# Fitting a helical minibinder to a DUF6980 surface

Aromatic rings and carboxylates ask different things of a binding partner. Rings favor being covered, while charged groups need water or a polar partner to replace it. This site on a bacterial DUF6980 domain-containing protein puts them side by side: a helix and a nearby loop mix tryptophan and phenylalanine with acidic residues, and another loop offers glycines and small polar groups.

The target sequence: MHCCDAMDRHANVTCEDHEDPFDCPDALVQFSARFQEYGLIIHDGGRSSSIIDFCPWCGRRLPESQRDRWFDELERRGIDPWEDELPPEFEDDRWLKSDSAEPH

The starting design, a minibinder of 92 residues in four helices: SRWRLIVIKKIKKVYKEAEKIINGEYKGKEEEEREKLLKKVITFAELFHVEDIEYAIALQKLMMEIEAEKDKKKQIELMKAYLKLLYEALNQ

The two are predicted to dock like this:
């Protein structure tokens, strides 16, 4: 569950014709499970977004991005995401359950 | 953040790989290396969303041009342009 009911609804919005929120004209927010990031969608035909640090509805501070740790963990495993096949758990939040991940 | 530094280093490396293809340094493997280059450029687009909206729109237009381009040499030049623009956006 996200920080509030409003964020939960916006981050989980579905279109009958689209599963990807970037393709859904009514979607405002994208949550990246991979990086644990929230972004305001820029509907430019692509995947542009502006990362936000606070919920626009409840005002609470959102969790910090795990993007640095994502790259750190791949580096520790000797995996280059541009050169190598990415392990499936790194495509969503499953990589956060690794024994080798330090919380801080 | 550290991810920006990692990405900037990778942009420079991939840009050099594109130049090697154009300069004929991969004789007999040009098509294979072009396909690898395209996958890497797509990976940049998948892993980043530039926050400056003017850069974001320009980068998306380039990606659409790259995906539609049928001339293999021109496609590589478009990929170099994408990498250069991404580098500029990240080094503001």

All structures and outcomes here come from computation, with nothing measured by experiment. Each mutant is made from the baseline, the best design up to that point, and compared with it. Residues belong to the binder unless marked as the target's.

## The helices and the target's aromatic patch

Swapping N to S at position 91 is predicted to leave an equally good binder. Neither side chain makes lasting contact with the target from this spot on helix 4, and the starting design remains the baseline.

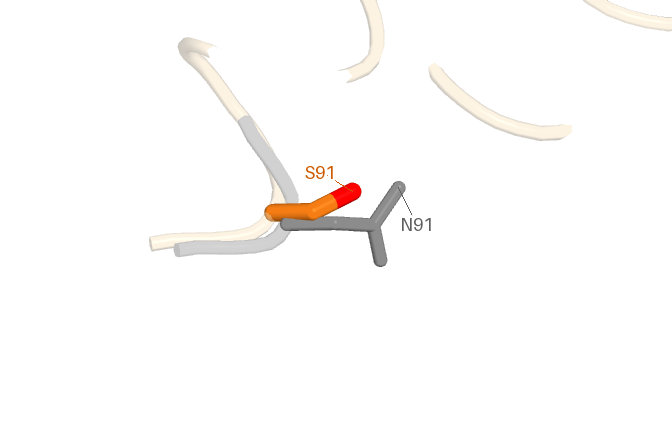
N to S at position 91, with no target residue near enough to draw; close-ups show the old side chain in gray, the new in orange and target residues in blue. The close-ups each come from a single predicted structure, whose polar contacts are dashed; only those that persist from model to model count as bonds in the text.

A mutant combining S to H at position 1, W to R at position 3 and L to E at position 47 falls far below the baseline in the predictions. Originally, S1 only grazes target D68, but W3 on helix 1 lies against target R67, D68 and F71, and L47 on helix 2 nestles among target R34, F35, W70, F71 and P81. The mutant cannot be placed reliably on the target. Putting charges against aromatic surfaces is a plausible cause, though no substitution can be singled out.

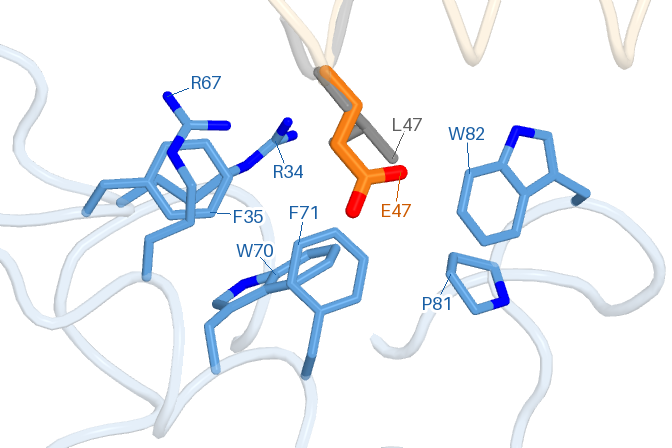
L to E at position 47, overlaid on the baseline's pose, with target R34, F35, R67, W70, F71, P81 and W82.

With R to H at position 2, predicted binding is about the same as the baseline's. Histidine keeps the backbone hydrogen bond to target D68 but gives up the salt bridge to target D72, suggesting that this charge pair on helix 1 is dispensable.

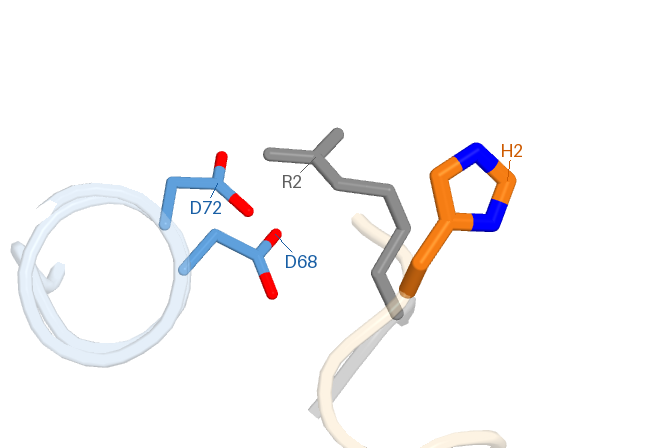
R to H at position 2, beside target D68 and D72.

With I to M at position 42, the modelled binder engages the target about as well as before. Neither residue holds a contact from this helix 2 position, and a new salt bridge between E46 and target R34 brings no clear gain.

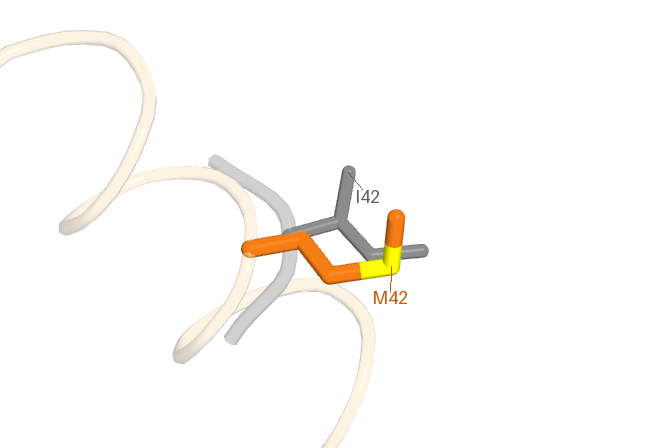
I to M at position 42, with no target residue close enough to show.

## Around the target's W82 loop

The computed effect of T to V at position 43 is flat. These similarly shaped residues both rest against target W82 from helix 2, so the threonine hydroxyl appears unnecessary.

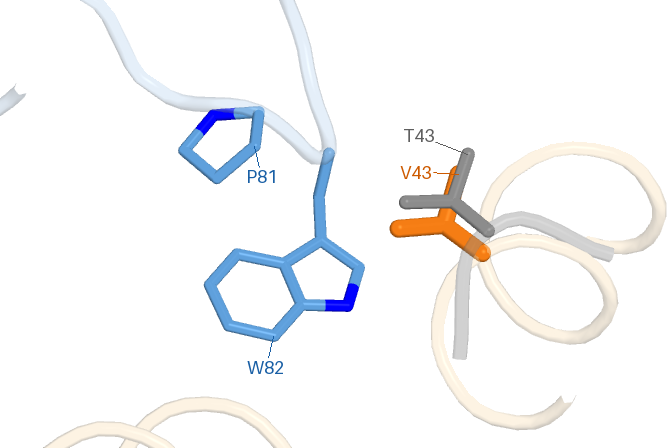
T to V at position 43, with target P81 and W82.

For F to V at position 44, the predicted binding outlook is negative. Valine still reaches target W82 from helix 2, but probably covers it less well than a phenyl ring. Nearby, K40 loses touch with that tryptophan and K10 loses its salt bridge to target D80.

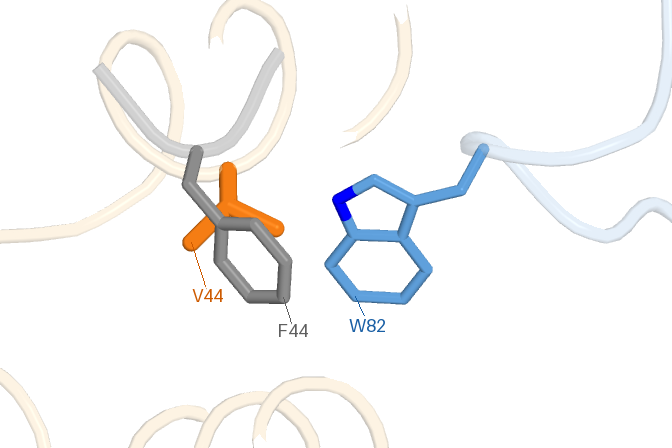
F to V at position 44, next to target W82.

Changing A to E at position 81 is expected to leave binding much as it is. This helix 4 position has no persistent target contact in either form, and R2's looser fit against target D68 carries no evident cost.

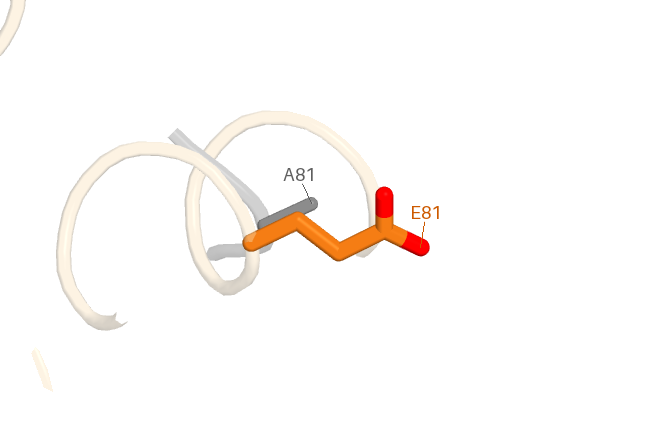
A to E at position 81, with no target residue within drawing range.

The mutant with E to Q at position 17 performs like the baseline in the model. Glutamine removes a negative charge on helix 1 near target E83. That sounds useful, but the repulsion is apparently mild, perhaps because water screens it.

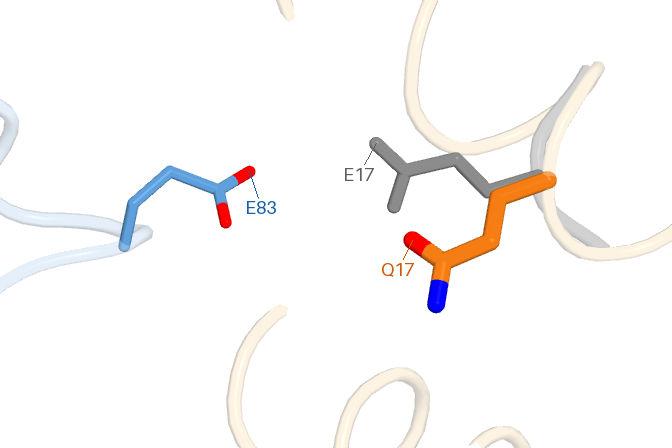
E to Q at position 17, near target E83.

## Across the binding face

With W to M at position 3, K to L at position 40 and I to W at position 53, predicted binding is weaker. M3 retains the tryptophan's partners, and W53 on helix 3 still meets target I42. L40 touches target W82 and E83 but cannot form the lysine's salt bridge to the latter. The lost charge, the lost ring or the added bulk could each contribute.

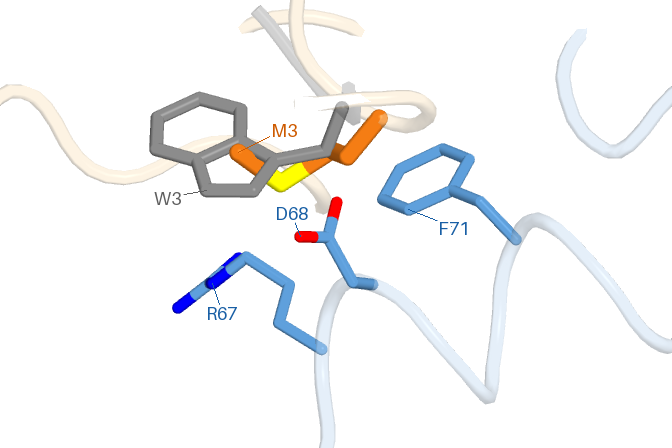
W to M at position 3, with target R67, D68 and F71.

With L to R at position 47, the modelled binder engages the target worse than the baseline does. Arginine gains a salt bridge to target E91 and a hydrogen bond to the backbone of target P81. However, it abandons the leucine's contacts with target F35, W70 and F71 and brings positive charge close to target R34. The new polar bonds seem a poor trade for a nonpolar fit.

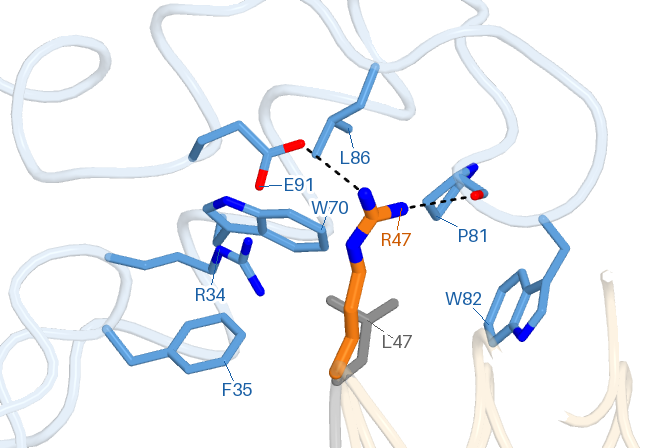
L to R at position 47, among target R34, F35, W70, P81, W82, L86 and E91.

Computed against the baseline, I to M at position 57 is neutral. On helix 3, isoleucine merely brushes target D44, and methionine adds only a glancing contact with target I42.

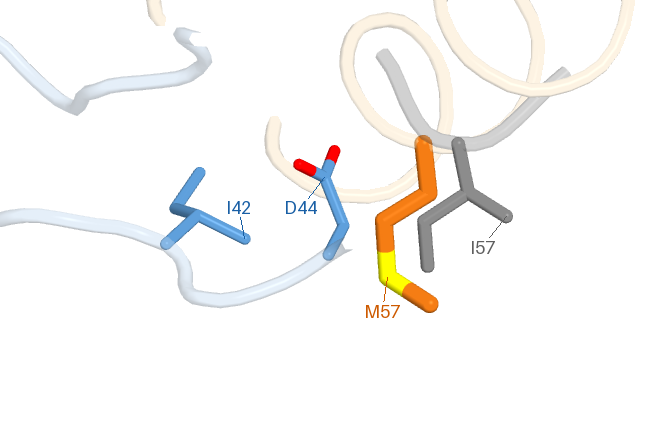
I to M at position 57, near target I42 and D44.

For R to H at position 2, F to L at position 44 and L to R at position 47 together, the predicted outlook is strongly negative. The original residues reach target D68, D72 and the aromatic patch, whereas the mutant has no trustworthy bound arrangement. H2 was tolerated alone and R47 was already unfavorable. Removing the ring at position 44 may compound the damage.

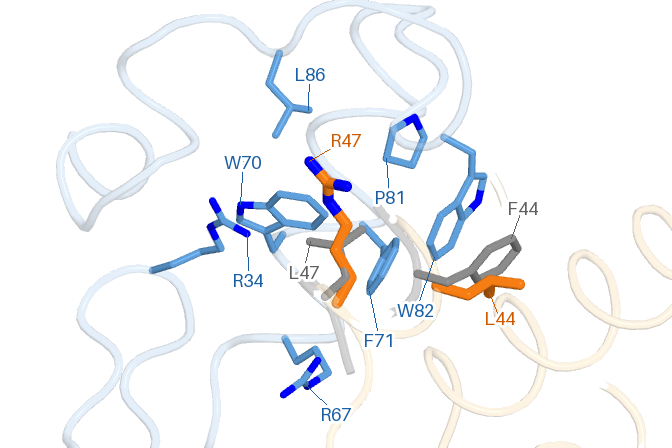
L to R at position 47 and F to L at position 44, with target R34, R67, W70, F71, P81, W82 and L86.

## Target W82 and its acidic neighbors

Swapping K to H at position 10, K to R at position 40 and T to I at position 43 is predicted to give a weaker binder. On helix 1, K10 lies along target W82 and pairs its charge with target D80 and E83. Histidine, shorter and mostly neutral, keeps only the ring contact. Since R40 still pairs with target E83 and I43 still meets target W82, position 10 is a reasonable suspect, although R40 also leaves the tryptophan.

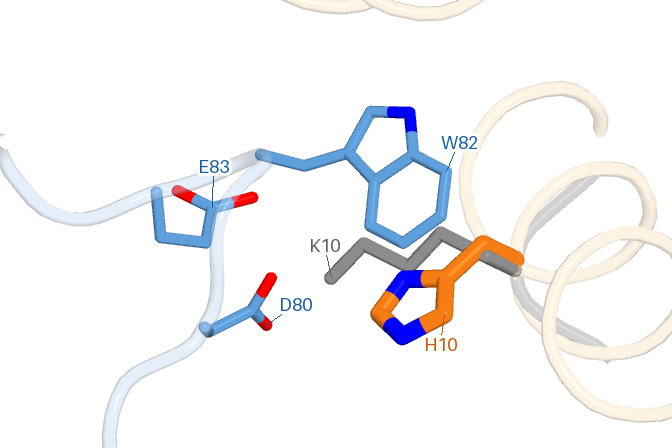
K to H at position 10, with target D80, W82 and E83.

Combining F to Y at position 44, V to T at position 50 and I to V at position 53 gives a mutant that greatly underperforms the baseline in the model. Y44 still meets target W82, V53 still meets target I42, and loop residue 50 loses only a faint contact with target S49. Burying the tyrosine hydroxyl could be costly, but the contacts do not explain so large a drop.

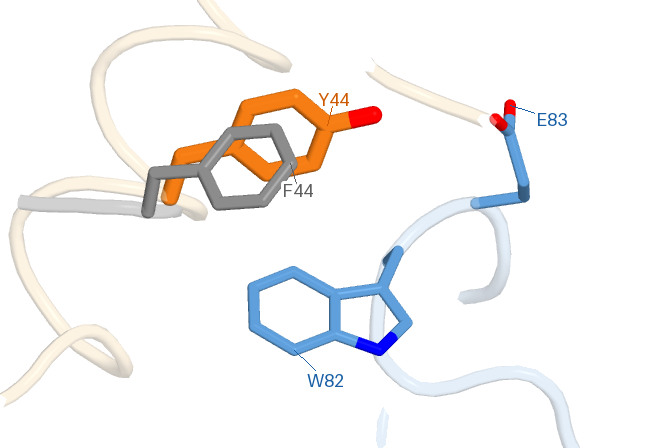
F to Y at position 44, beside target W82 and E83.

With K to W at position 10, I to V at position 53 and A to T at position 56, predicted binding is far weaker. W10 rests against target D80 and W82 without the lysine's salt bridges, although K13 now pairs with target E83. On helix 3, V53 nearly loses target I42 while T56 settles against target S48. Lost charge pairing and thinner packing at position 53 are both possible causes.

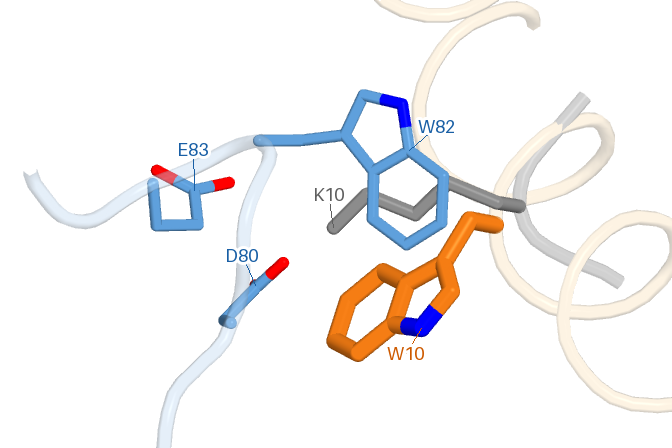
K to W at position 10, with target D80, W82 and E83.

With V to F at position 7, the modelled binder engages the target better, and this mutant becomes the baseline. Valine touched only target W82, whereas phenylalanine also reaches target F71, plausibly filling out the aromatic cluster. Other helix 1 contacts shift too: R2 trades target D68 for a salt bridge to target E75, and W3 gains a hydrogen bond to target D72.

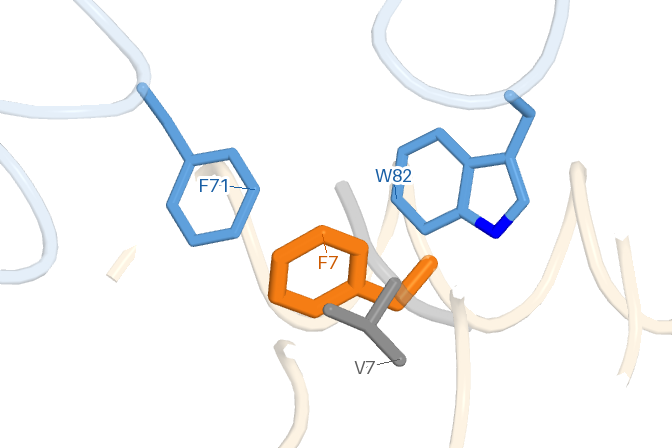
V to F at position 7, with target F71 and W82.

## The connecting loop and helix 3

Computed against this baseline, F to V at position 7, I to M at position 42 and F to S at position 48 are together positive for binding, and all are carried forward. The restored valine now reaches both target F71 and W82, M42 stays off the interface, and loop residue 48 only skims target R67 before and after. R2 and W3 regain their starting contacts in part.

This design differs from the earlier, neutral M42 mutant only by S48, which points to the serine. Its own contacts do not explain the gain. A smaller loop residue might let the helices seat better.

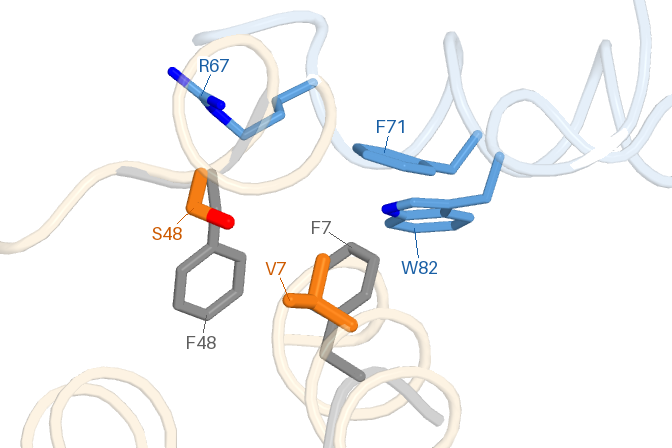
F to V at position 7 and F to S at position 48, with target R67, F71 and W82.

For K to L at position 10, H to E at position 49 and V to H at position 50, the predicted outlook is sharply negative. L10 keeps target W82 but forfeits the salt bridges to target D80 and E83, and I6 and V7 slip off that tryptophan. In the loop, E49 touches target I51 as histidine did, while H50 loses a marginal contact with target S49. Replacing K10 again accompanies a decline, though the loop substitutions may share responsibility.

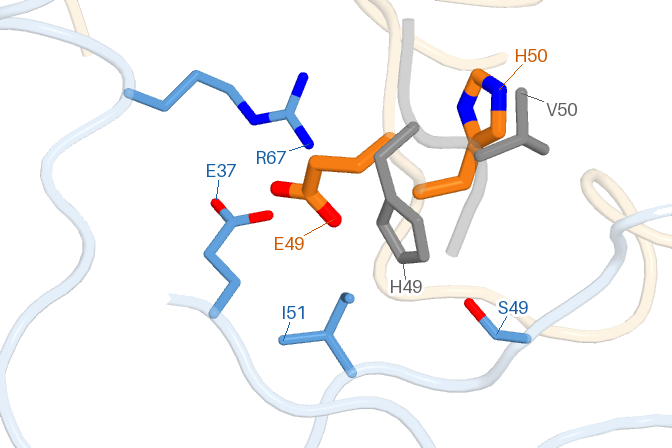
H to E at position 49 and V to H at position 50, with target E37, S49, I51 and R67.

Swapping Q to D at position 60 is predicted to give a stronger binder, and the substitution is kept. From helix 3, glutamine touched target G46. Aspartate retains that contact, meets target D44 and forms a hydrogen bond to target S48, while M64 comes to rest on target G45. The closer fit and new bond apparently outweigh the like charge of target D44.

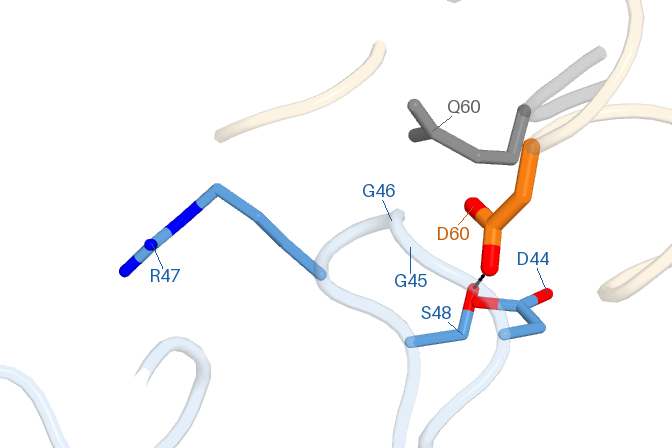
Q to D at position 60, with target D44, G45, G46, R47 and S48.

## What this surface asks of a binder

The best design overall ranks far above the start and has a confidently predicted interface. It carries I to M at position 42, F to S at position 48 and Q to D at position 60.

Its sequence: SRWRLIVIKKIKKVYKEAEKIINGEYKGKEEEEREKLLKKVMTFAELSHVEDIEYAIALDKLMMEIEAEKDKKKQIELMKAYLKLLYEALNQ

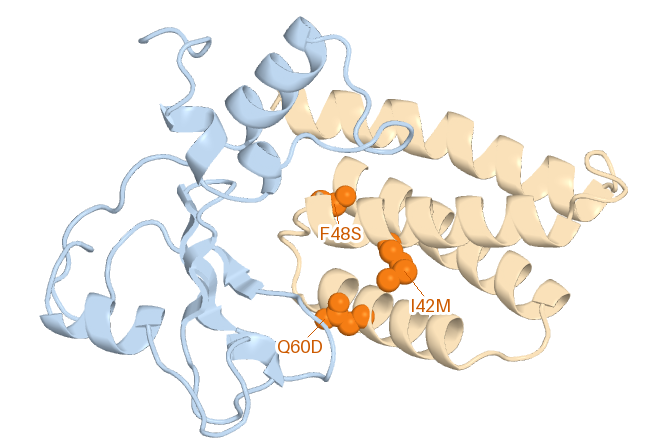
The final complex, with the target in pale blue, the binder in pale orange and side chains that differ from the start as orange spheres.

The predictions favor a nonpolar cover for target F71 and W82, built from W3, I6, V7, F44 and L47. Leucine at 47 and phenylalanine at 44 have direct support from single substitutions. Position 43 accepts threonine or valine, and position 7 can use phenylalanine or valine, depending on its surroundings.

Around that cover, they favor long, positive side chains at positions 10 and 40, which can lie along target W82 and still reach its acidic neighbors, although these lysines were only ever replaced in combinations. They also favor a small serine at loop position 48 and an aspartate at 60 that can accept a hydrogen bond from target S48.

The changes to avoid, by these predictions, are a charge at position 47, a small side chain at 44 and probably the loss of K10. Replacing W3 or I53 also deserves caution, since every combination that did so ranked lower. Charge needs judging in context: relieving a like-charge pair at position 17 makes little computed difference, while accepting one at position 60 comes with a better modelled fit.